Substitutions in a minibinder against a RelE/ParE family toxin

The target is a bacterial toxin of the RelE/ParE family, part of a type II toxin-antitoxin system.

Target sequence: MIKSFRDQETQKVFSRQRSRKLPPDIQQVAYRKLRMLSNAQTLADLRIPPANRLEKLAGDRAGQYSIRINDQWRICFEWHDGGAYKVEIVDYH

Starting binder sequence: SMEEFKKKLKKFGKLVFEVAEEKGQTFEELADKVLANADPEDDDKENVDALEILKILLKIVKKLNQ

Predicted structure:
Amino acid sequence: MIKSFRDQETQKVFSRQRSRKLPPDIQQVAYRKLRMLSNAQTLADLRIPPANRLEKLAGDRAGQYSIRINDQWRICFEWHDGGAYKVEIVDYH
Amino acid sequence: SMEEFKKKLKKFGKLVFEVAEEKGQTFEELADKVLANADPEDDDKENVDALEILKILLKIVKKLNQ
């Protein structure tokens, strides 16, 4: 379950509202990935399907995880208590 | 190629087995759920290949469990 978003643009995409700040060509895929994140009960659930490329982040984003939208964009989040927090669509090239 | 198929088979089979073990499920139980919940709109080639491999592995596992 998604418990919170880090920004308004990510929340718009999850609410099926078009973001004018995000590329239009990623928003349908981002929505599907956000739905997967919302339906996940454990972090392991996100390892499938494999193109998610679930990753534990390091450095400036230590304590976060990501799942892939495409080669450039990811969804970053914190995971605890069976929920995703501070969910954010990030330019991650 | 047959070598590329074998690599994908081993990689995805290992992934599903590891996730099943972590969740306290059998391979068959997780594979059935993954196939039932697959998003028909997902056309990512890696994900499509993975589902095909999973169907093959599940058939083998079900036959071995008879």

All structures and binding effects described here are computed, not measured.

The first variant puts lysine in place of the binder's Leu15, isoleucine in place of Val19 and phenylalanine in place of Glu46, a combination predicted to be very harmful to binding. In the parent sequence, Leu15 and Val19 of helix 1 both lie against target Arg47 and Ile48, while Glu46 of helix 3 meets target Pro50 and forms a salt bridge with target Arg53. The variant cannot be placed reliably on the target. Adding a charge to a nonpolar patch and removing an ion pair are both plausible causes, and the parent stays.

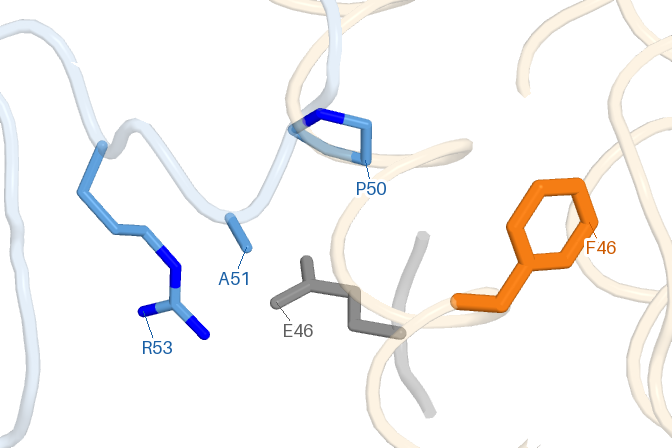
Phenylalanine (orange) in place of Glu46 (gray) near target Pro50, Ala51 and Arg53 (blue), with the variant laid onto the parent's pose. Each close-up shows one of several predicted models, with close polar atoms joined by dashes; only those that persist from model to model count as bonds in the text.

With aspartate in place of both Glu18 and Asn47, the binder is predicted to grip the target better. In helix 1, Asp18 gives up the glutamate's salt bridge and only grazes target Arg47. In helix 3, Asp47 keeps the asparagine's contacts with target Pro49 and Ala51, including a hydrogen bond to the Ala51 backbone. Elsewhere, binder Glu41 reaches target Arg32, and binder Asp44 meets target Ala51 and pairs with target Arg68. These new loop contacts may account for the gain. Both substitutions enter the parent sequence.

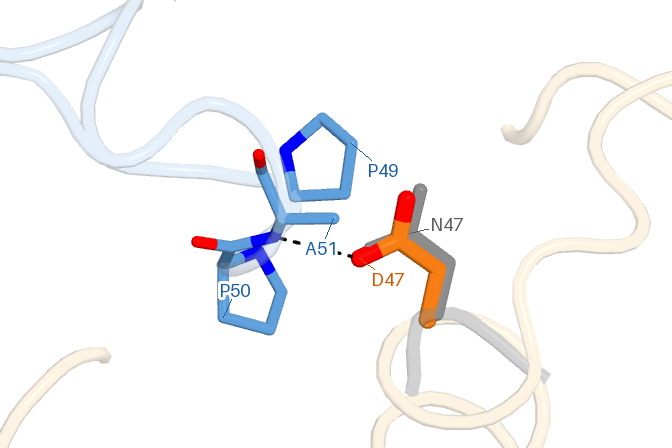
Aspartate in place of Asn47, with target Pro49, Pro50 and Ala51.

Next to the parent sequence, the variant with methionine in place of Ala50 is expected to bind better. From helix 3, alanine reaches only target Pro50, whereas methionine spreads across Ile48, Pro49 and Pro50 of the same target loop. A long, flexible, nonpolar side chain probably buries more of this hydrophobic surface, outweighing the loss of binder Glu41's contact with target Arg32. Met50 is carried forward.

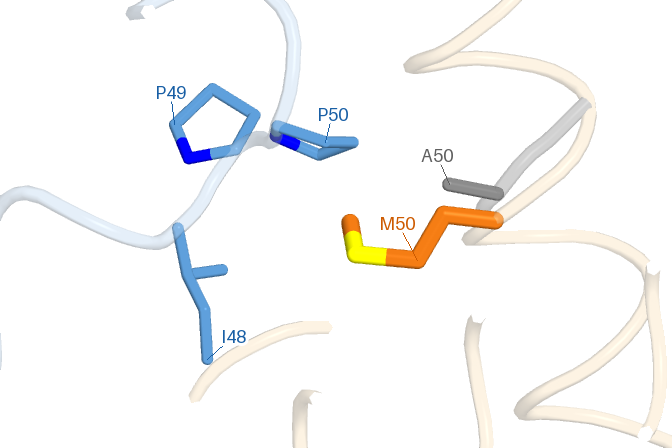
Methionine in place of Ala50, with target Ile48, Pro49 and Pro50.

For modelled binding, histidine in place of Lys23 is highly damaging. This helix 1 lysine rests against target Asp45 and forms a salt bridge with it, and the variant has no dependable bound arrangement. Histidine is shorter and mostly uncharged at neutral pH, so it probably cannot reproduce that pairing. Lys23 stays.

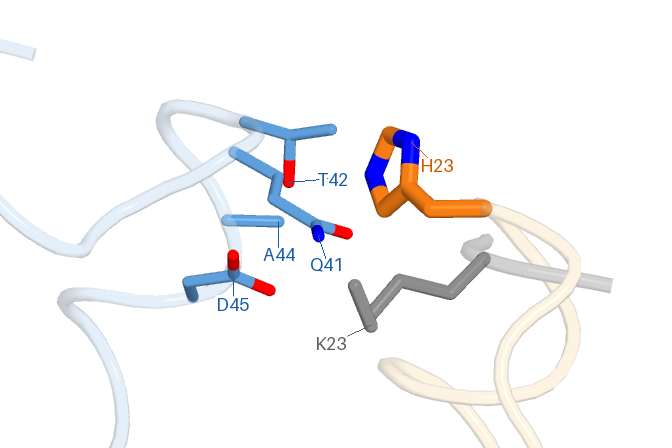
Histidine in place of Lys23, with target Gln41, Thr42, Ala44 and Asp45.

With histidine in place of Phe12, glutamate in place of Asp44 and asparagine in place of Asp47, the predicted grip is about the same. His12, in helix 1, only brushes the target Pro50 that phenylalanine lies against. Glu44 preserves the contact with target Ala51 and the salt bridge to target Arg68, and Asn47 preserves the backbone hydrogen bond. The conservative exchanges thus leave their contacts intact, and a looser fit at position 12 appears tolerable in this combination. None is adopted.

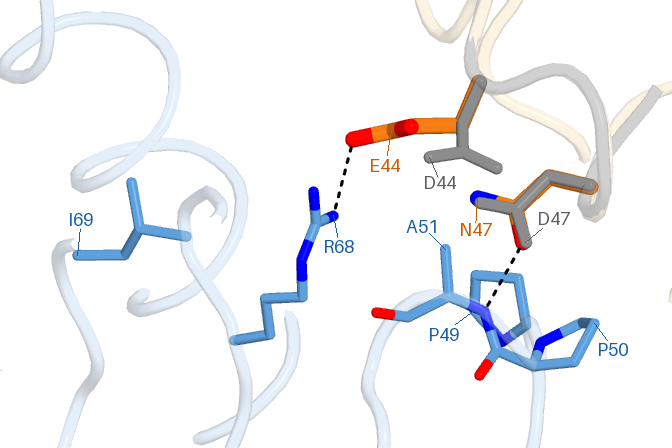
Asparagine in place of Asp47 and glutamate in place of Asp44, with target Pro49, Pro50, Ala51, Arg68 and Ile69.

Compared with the parent, a variant with valine in place of Leu15, arginine in place of Lys23 and asparagine in place of Glu46 is predicted to bind far worse. Its position on the target is uncertain. Valine has less reach than leucine toward target Ile48 and Pro50, arginine presents a differently shaped charge to target Asp45, and asparagine cannot form a salt bridge with target Arg53. Any of these could contribute, and all are discarded.

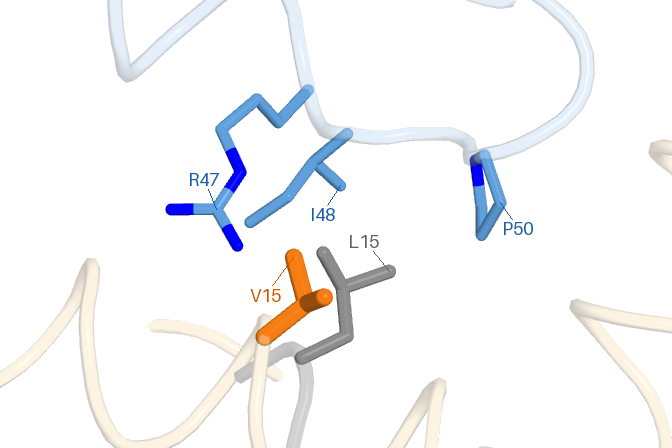
Valine in place of Leu15, with target Arg47, Ile48 and Pro50.

Methionine in place of Leu9, together with lysine in place of Asp43, is inconsequential for predicted binding. Position 9 is in helix 1 and position 43 in the loop before helix 3. Neither makes a lasting contact with the target before or after substitution, which fits the lack of effect. The parent is unchanged.

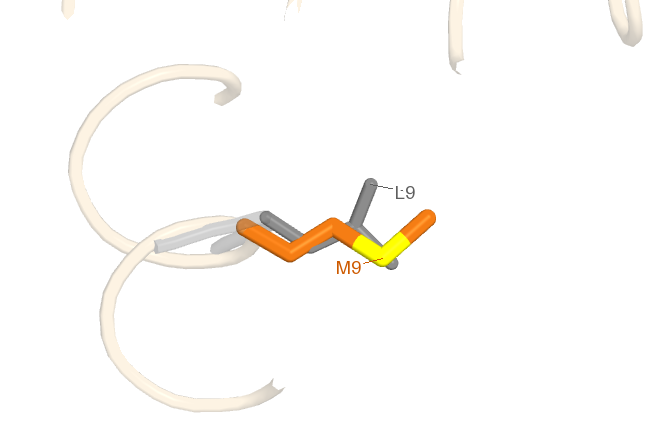
Methionine in place of Leu9, with no target residue near enough to draw.

With lysine in place of both Glu21 and Asp43, and glutamate in place of Asp44, the binder is expected to hold the target more firmly. Position 21, in helix 1, and position 43 have no stable target contact in either form. Glu44 meets target Ala51 and Arg68 just as aspartate does, so the contacts do not explain the gain. Lys43 and Glu44 each appear in an earlier neutral variant, but with other partners, and Lys21 is not tested alone. All three join the parent sequence.

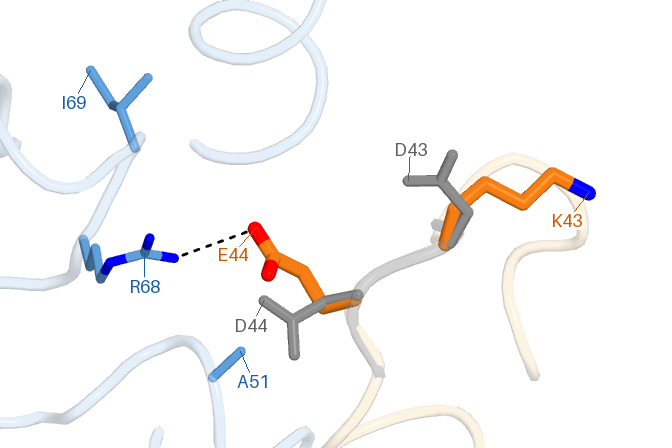
Glutamate in place of Asp44 and lysine in place of Asp43, with target Ala51, Arg68 and Ile69.

Against this parent, the variant with arginine in place of Leu30, aspartate in place of Glu44 and serine in place of Asp47 has much poorer predicted binding. In helix 2, position 30 trades a marginal contact with target Ile48 for one with target Asp45. Asp44 pairs with target Arg53 instead of Arg68. Ser47 keeps the hydrogen bond to target Ala51 but no longer fits closely against it or Pro49, and binder Met50 also loses target Pro49. The hydrogen bond alone seems insufficient, although arginine may also unsettle the binder's fold. The variant is set aside.

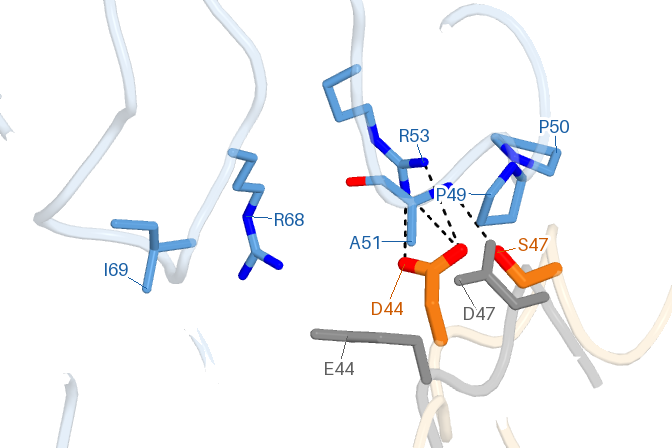
Serine in place of Asp47 and aspartate in place of Glu44, with target Pro49, Pro50, Ala51, Arg53, Arg68 and Ile69.

Leucine in place of Glu41 makes little difference to computed binding. The glutamate, in the binder's loop, skims target Gln28 and Arg32, while leucine settles against Arg32. This closer contact brings no evident benefit, perhaps because it lies at the edge of the interface. Glu41 is retained.

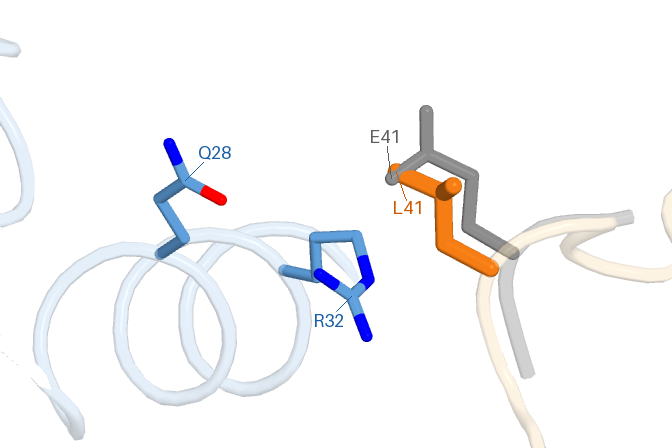
Leucine in place of Glu41, with target Gln28 and Arg32.

With glutamate in place of Leu15, the modelled grip is weaker. Glutamate forms a salt bridge with target Arg47 but gives up leucine's close fit against Arg47, Ile48 and Pro50. Binder Lys11 also ends up near the like charge of target Arg53. The new ion pair apparently does not repay the lost hydrophobic contact, and Leu15 stays.

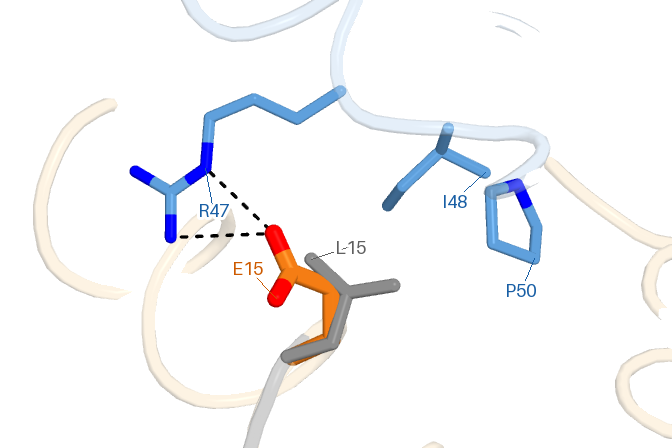
Glutamate in place of Leu15, with target Arg47, Ile48 and Pro50.

Next to the parent, the variant with glutamate in place of Lys33 is predicted to bind far worse. It has no well-defined placement on the target, yet Lys33, in helix 2, makes no persistent target contact in the parent. The contacts therefore offer no explanation, although a charge reversal might disturb the binder's own structure. The lysine is kept.

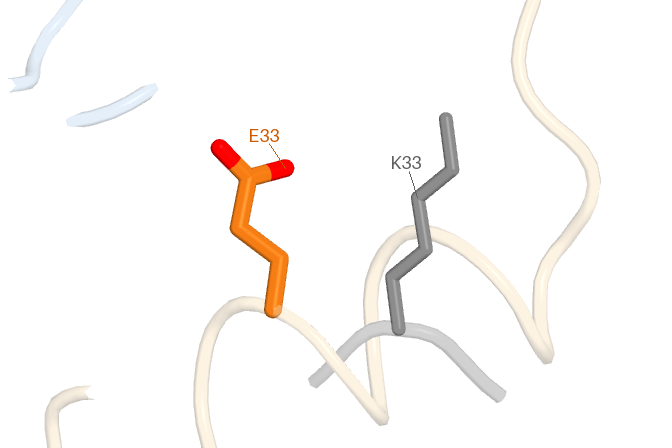
Glutamate in place of Lys33, with no target residue near enough to draw.

For predicted binding, lysine in place of Leu15 with glycine in place of Glu41 is very harmful. Lys15 still meets target Pro50 but loses Arg47 and Ile48, and Gly41 drops the faint contacts with target Gln28 and Arg32. A positive charge beside an arginine and a hydrophobic patch is a likely liability, though glycine may also loosen the binder's loop. Neither is kept.

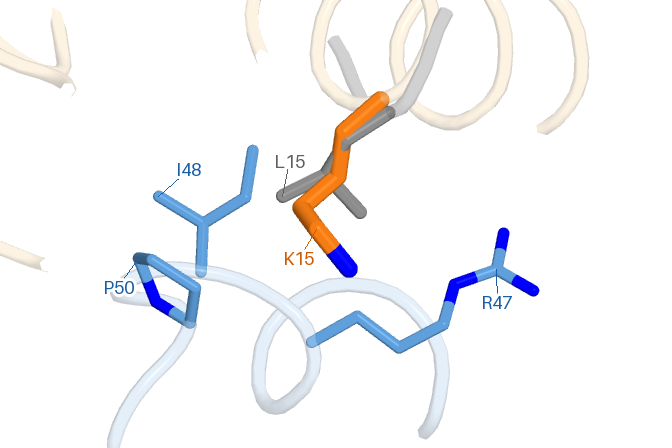
Lysine in place of Leu15, with target Arg47, Ile48 and Pro50.

With leucine in place of Phe12 and tryptophan in place of Lys23, the expected grip is much weaker. Leu12 scarcely reaches target Pro50. Trp23 lies against target Gln41 and Asp45 and forms a hydrogen bond to Asp45, but the salt bridge is gone. Along helix 1, Leu15 loses target Pro50, Val19 loses target Arg47 and Glu22 loses target Ala44, suggesting that the helix sits less snugly. The parent stands.

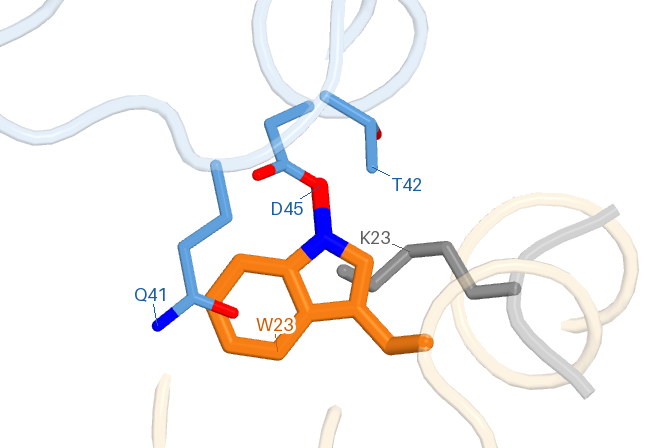
Tryptophan in place of Lys23, with target Gln41, Thr42 and Asp45.

Relative to the parent, a variant with glutamate in place of Phe12, asparagine in place of Asp47 and glutamine in place of Met50 binds far worse in the prediction. Asn47 keeps the aspartate's contacts. Glu12, however, makes only glancing contact with target Pro50, and Gln50 keeps Pro50 while losing target Ile48 and Pro49. Exchanging nonpolar side chains for polar ones around this hydrophobic loop is the likeliest cause. The substitutions are dropped.

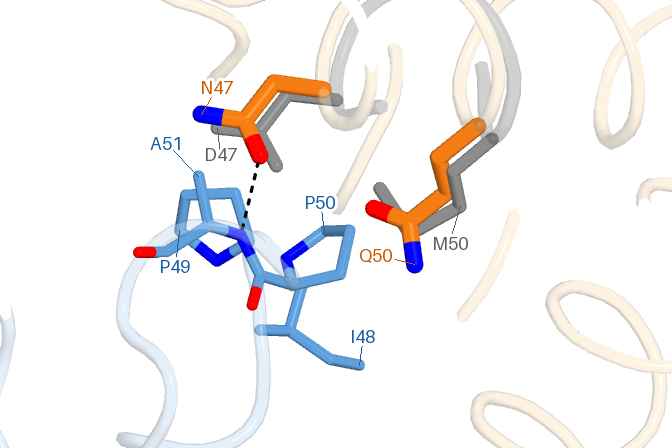
Asparagine in place of Asp47 and glutamine in place of Met50, with target Ile48, Pro49, Pro50 and Ala51.

Arginine in place of Glu22, proline in place of Asp42 and lysine in place of Asp47 are together predicted to be severely detrimental. In the parent, Glu22 rests on target Ala44, Asp42 in the loop lightly contacts target Arg32 and Pro49, and Asp47 forms a hydrogen bond to target Ala51. No reliable complex emerges for the variant. Added positive charge may suit this arginine-rich surface poorly, and proline restricts the loop's backbone. The parent is retained.

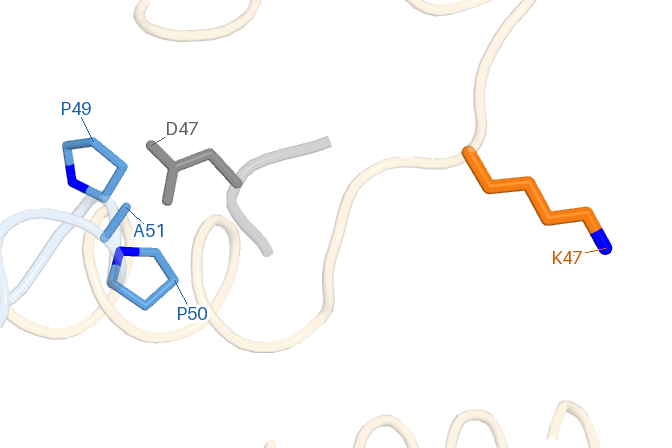
Lysine in place of Asp47 near target Pro49, Pro50 and Ala51, with the variant laid onto the parent's pose.

With leucine in place of Val34, glutamine in place of Asp39 and valine in place of Asp47, the predicted grip is far poorer. Leu34, in helix 2, still meets target Ile48, but Gln39 in the loop loses the salt bridge to target Arg32. Val47, whose side chain cannot form hydrogen bonds, loses target Ala51 and only grazes Pro49. The binder shifts, bringing its Phe12 and Val16 against target Ile48, while its Glu22 leaves target Ala44 and its Glu44 leaves target Ala51 and Arg68. The lost polar contacts probably help to fix its orientation. This variant is not adopted.

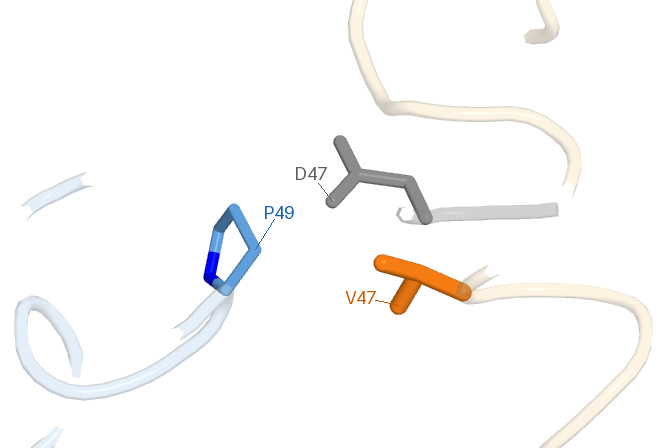
Valine in place of Asp47 near target Pro49, with the parent laid onto the variant's pose.

The best design is therefore the parent sequence carrying Asp18, Lys21, Lys43, Glu44, Asp47 and Met50. It is predicted to bind far better than the starting binder, with a confidently modelled interface.

Final binder sequence: SMEEFKKKLKKFGKLVFDVAKEKGQTFEELADKVLANADPEDKEKEDVDMLEILKILLKIVKKLNQ

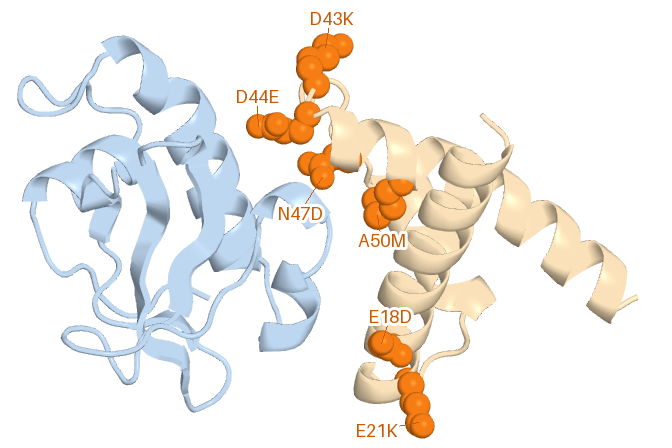
The final complex, with the target in pale blue, the binder in pale orange and the side chains that differ from the start as orange spheres.

For this target, the predictions favor nonpolar cover over its Ile48, Pro49 and Pro50. The binder supplies this with leucine at position 15 and methionine at 50, the best-supported choices, aided by Phe12, Val19 and Val34. Around that patch, they favor lysine at binder position 23 facing target Asp45, and acidic residues at 39 and 44 facing target Arg32 and Arg68. At binder position 47, aspartate or asparagine both fits against target Pro49 and forms a hydrogen bond to the Ala51 backbone. Binder Glu22 and Glu46 add contacts with target Ala44 and Pro50.

The predictions argue against a charge at binder position 15, replacing Lys23, and reversing the charge of Lys33 despite its lack of target contact. They also disfavor a small side chain at position 50 and, on the weaker evidence of combined substitutions, glutamine at 50 and serine, valine or lysine at 47.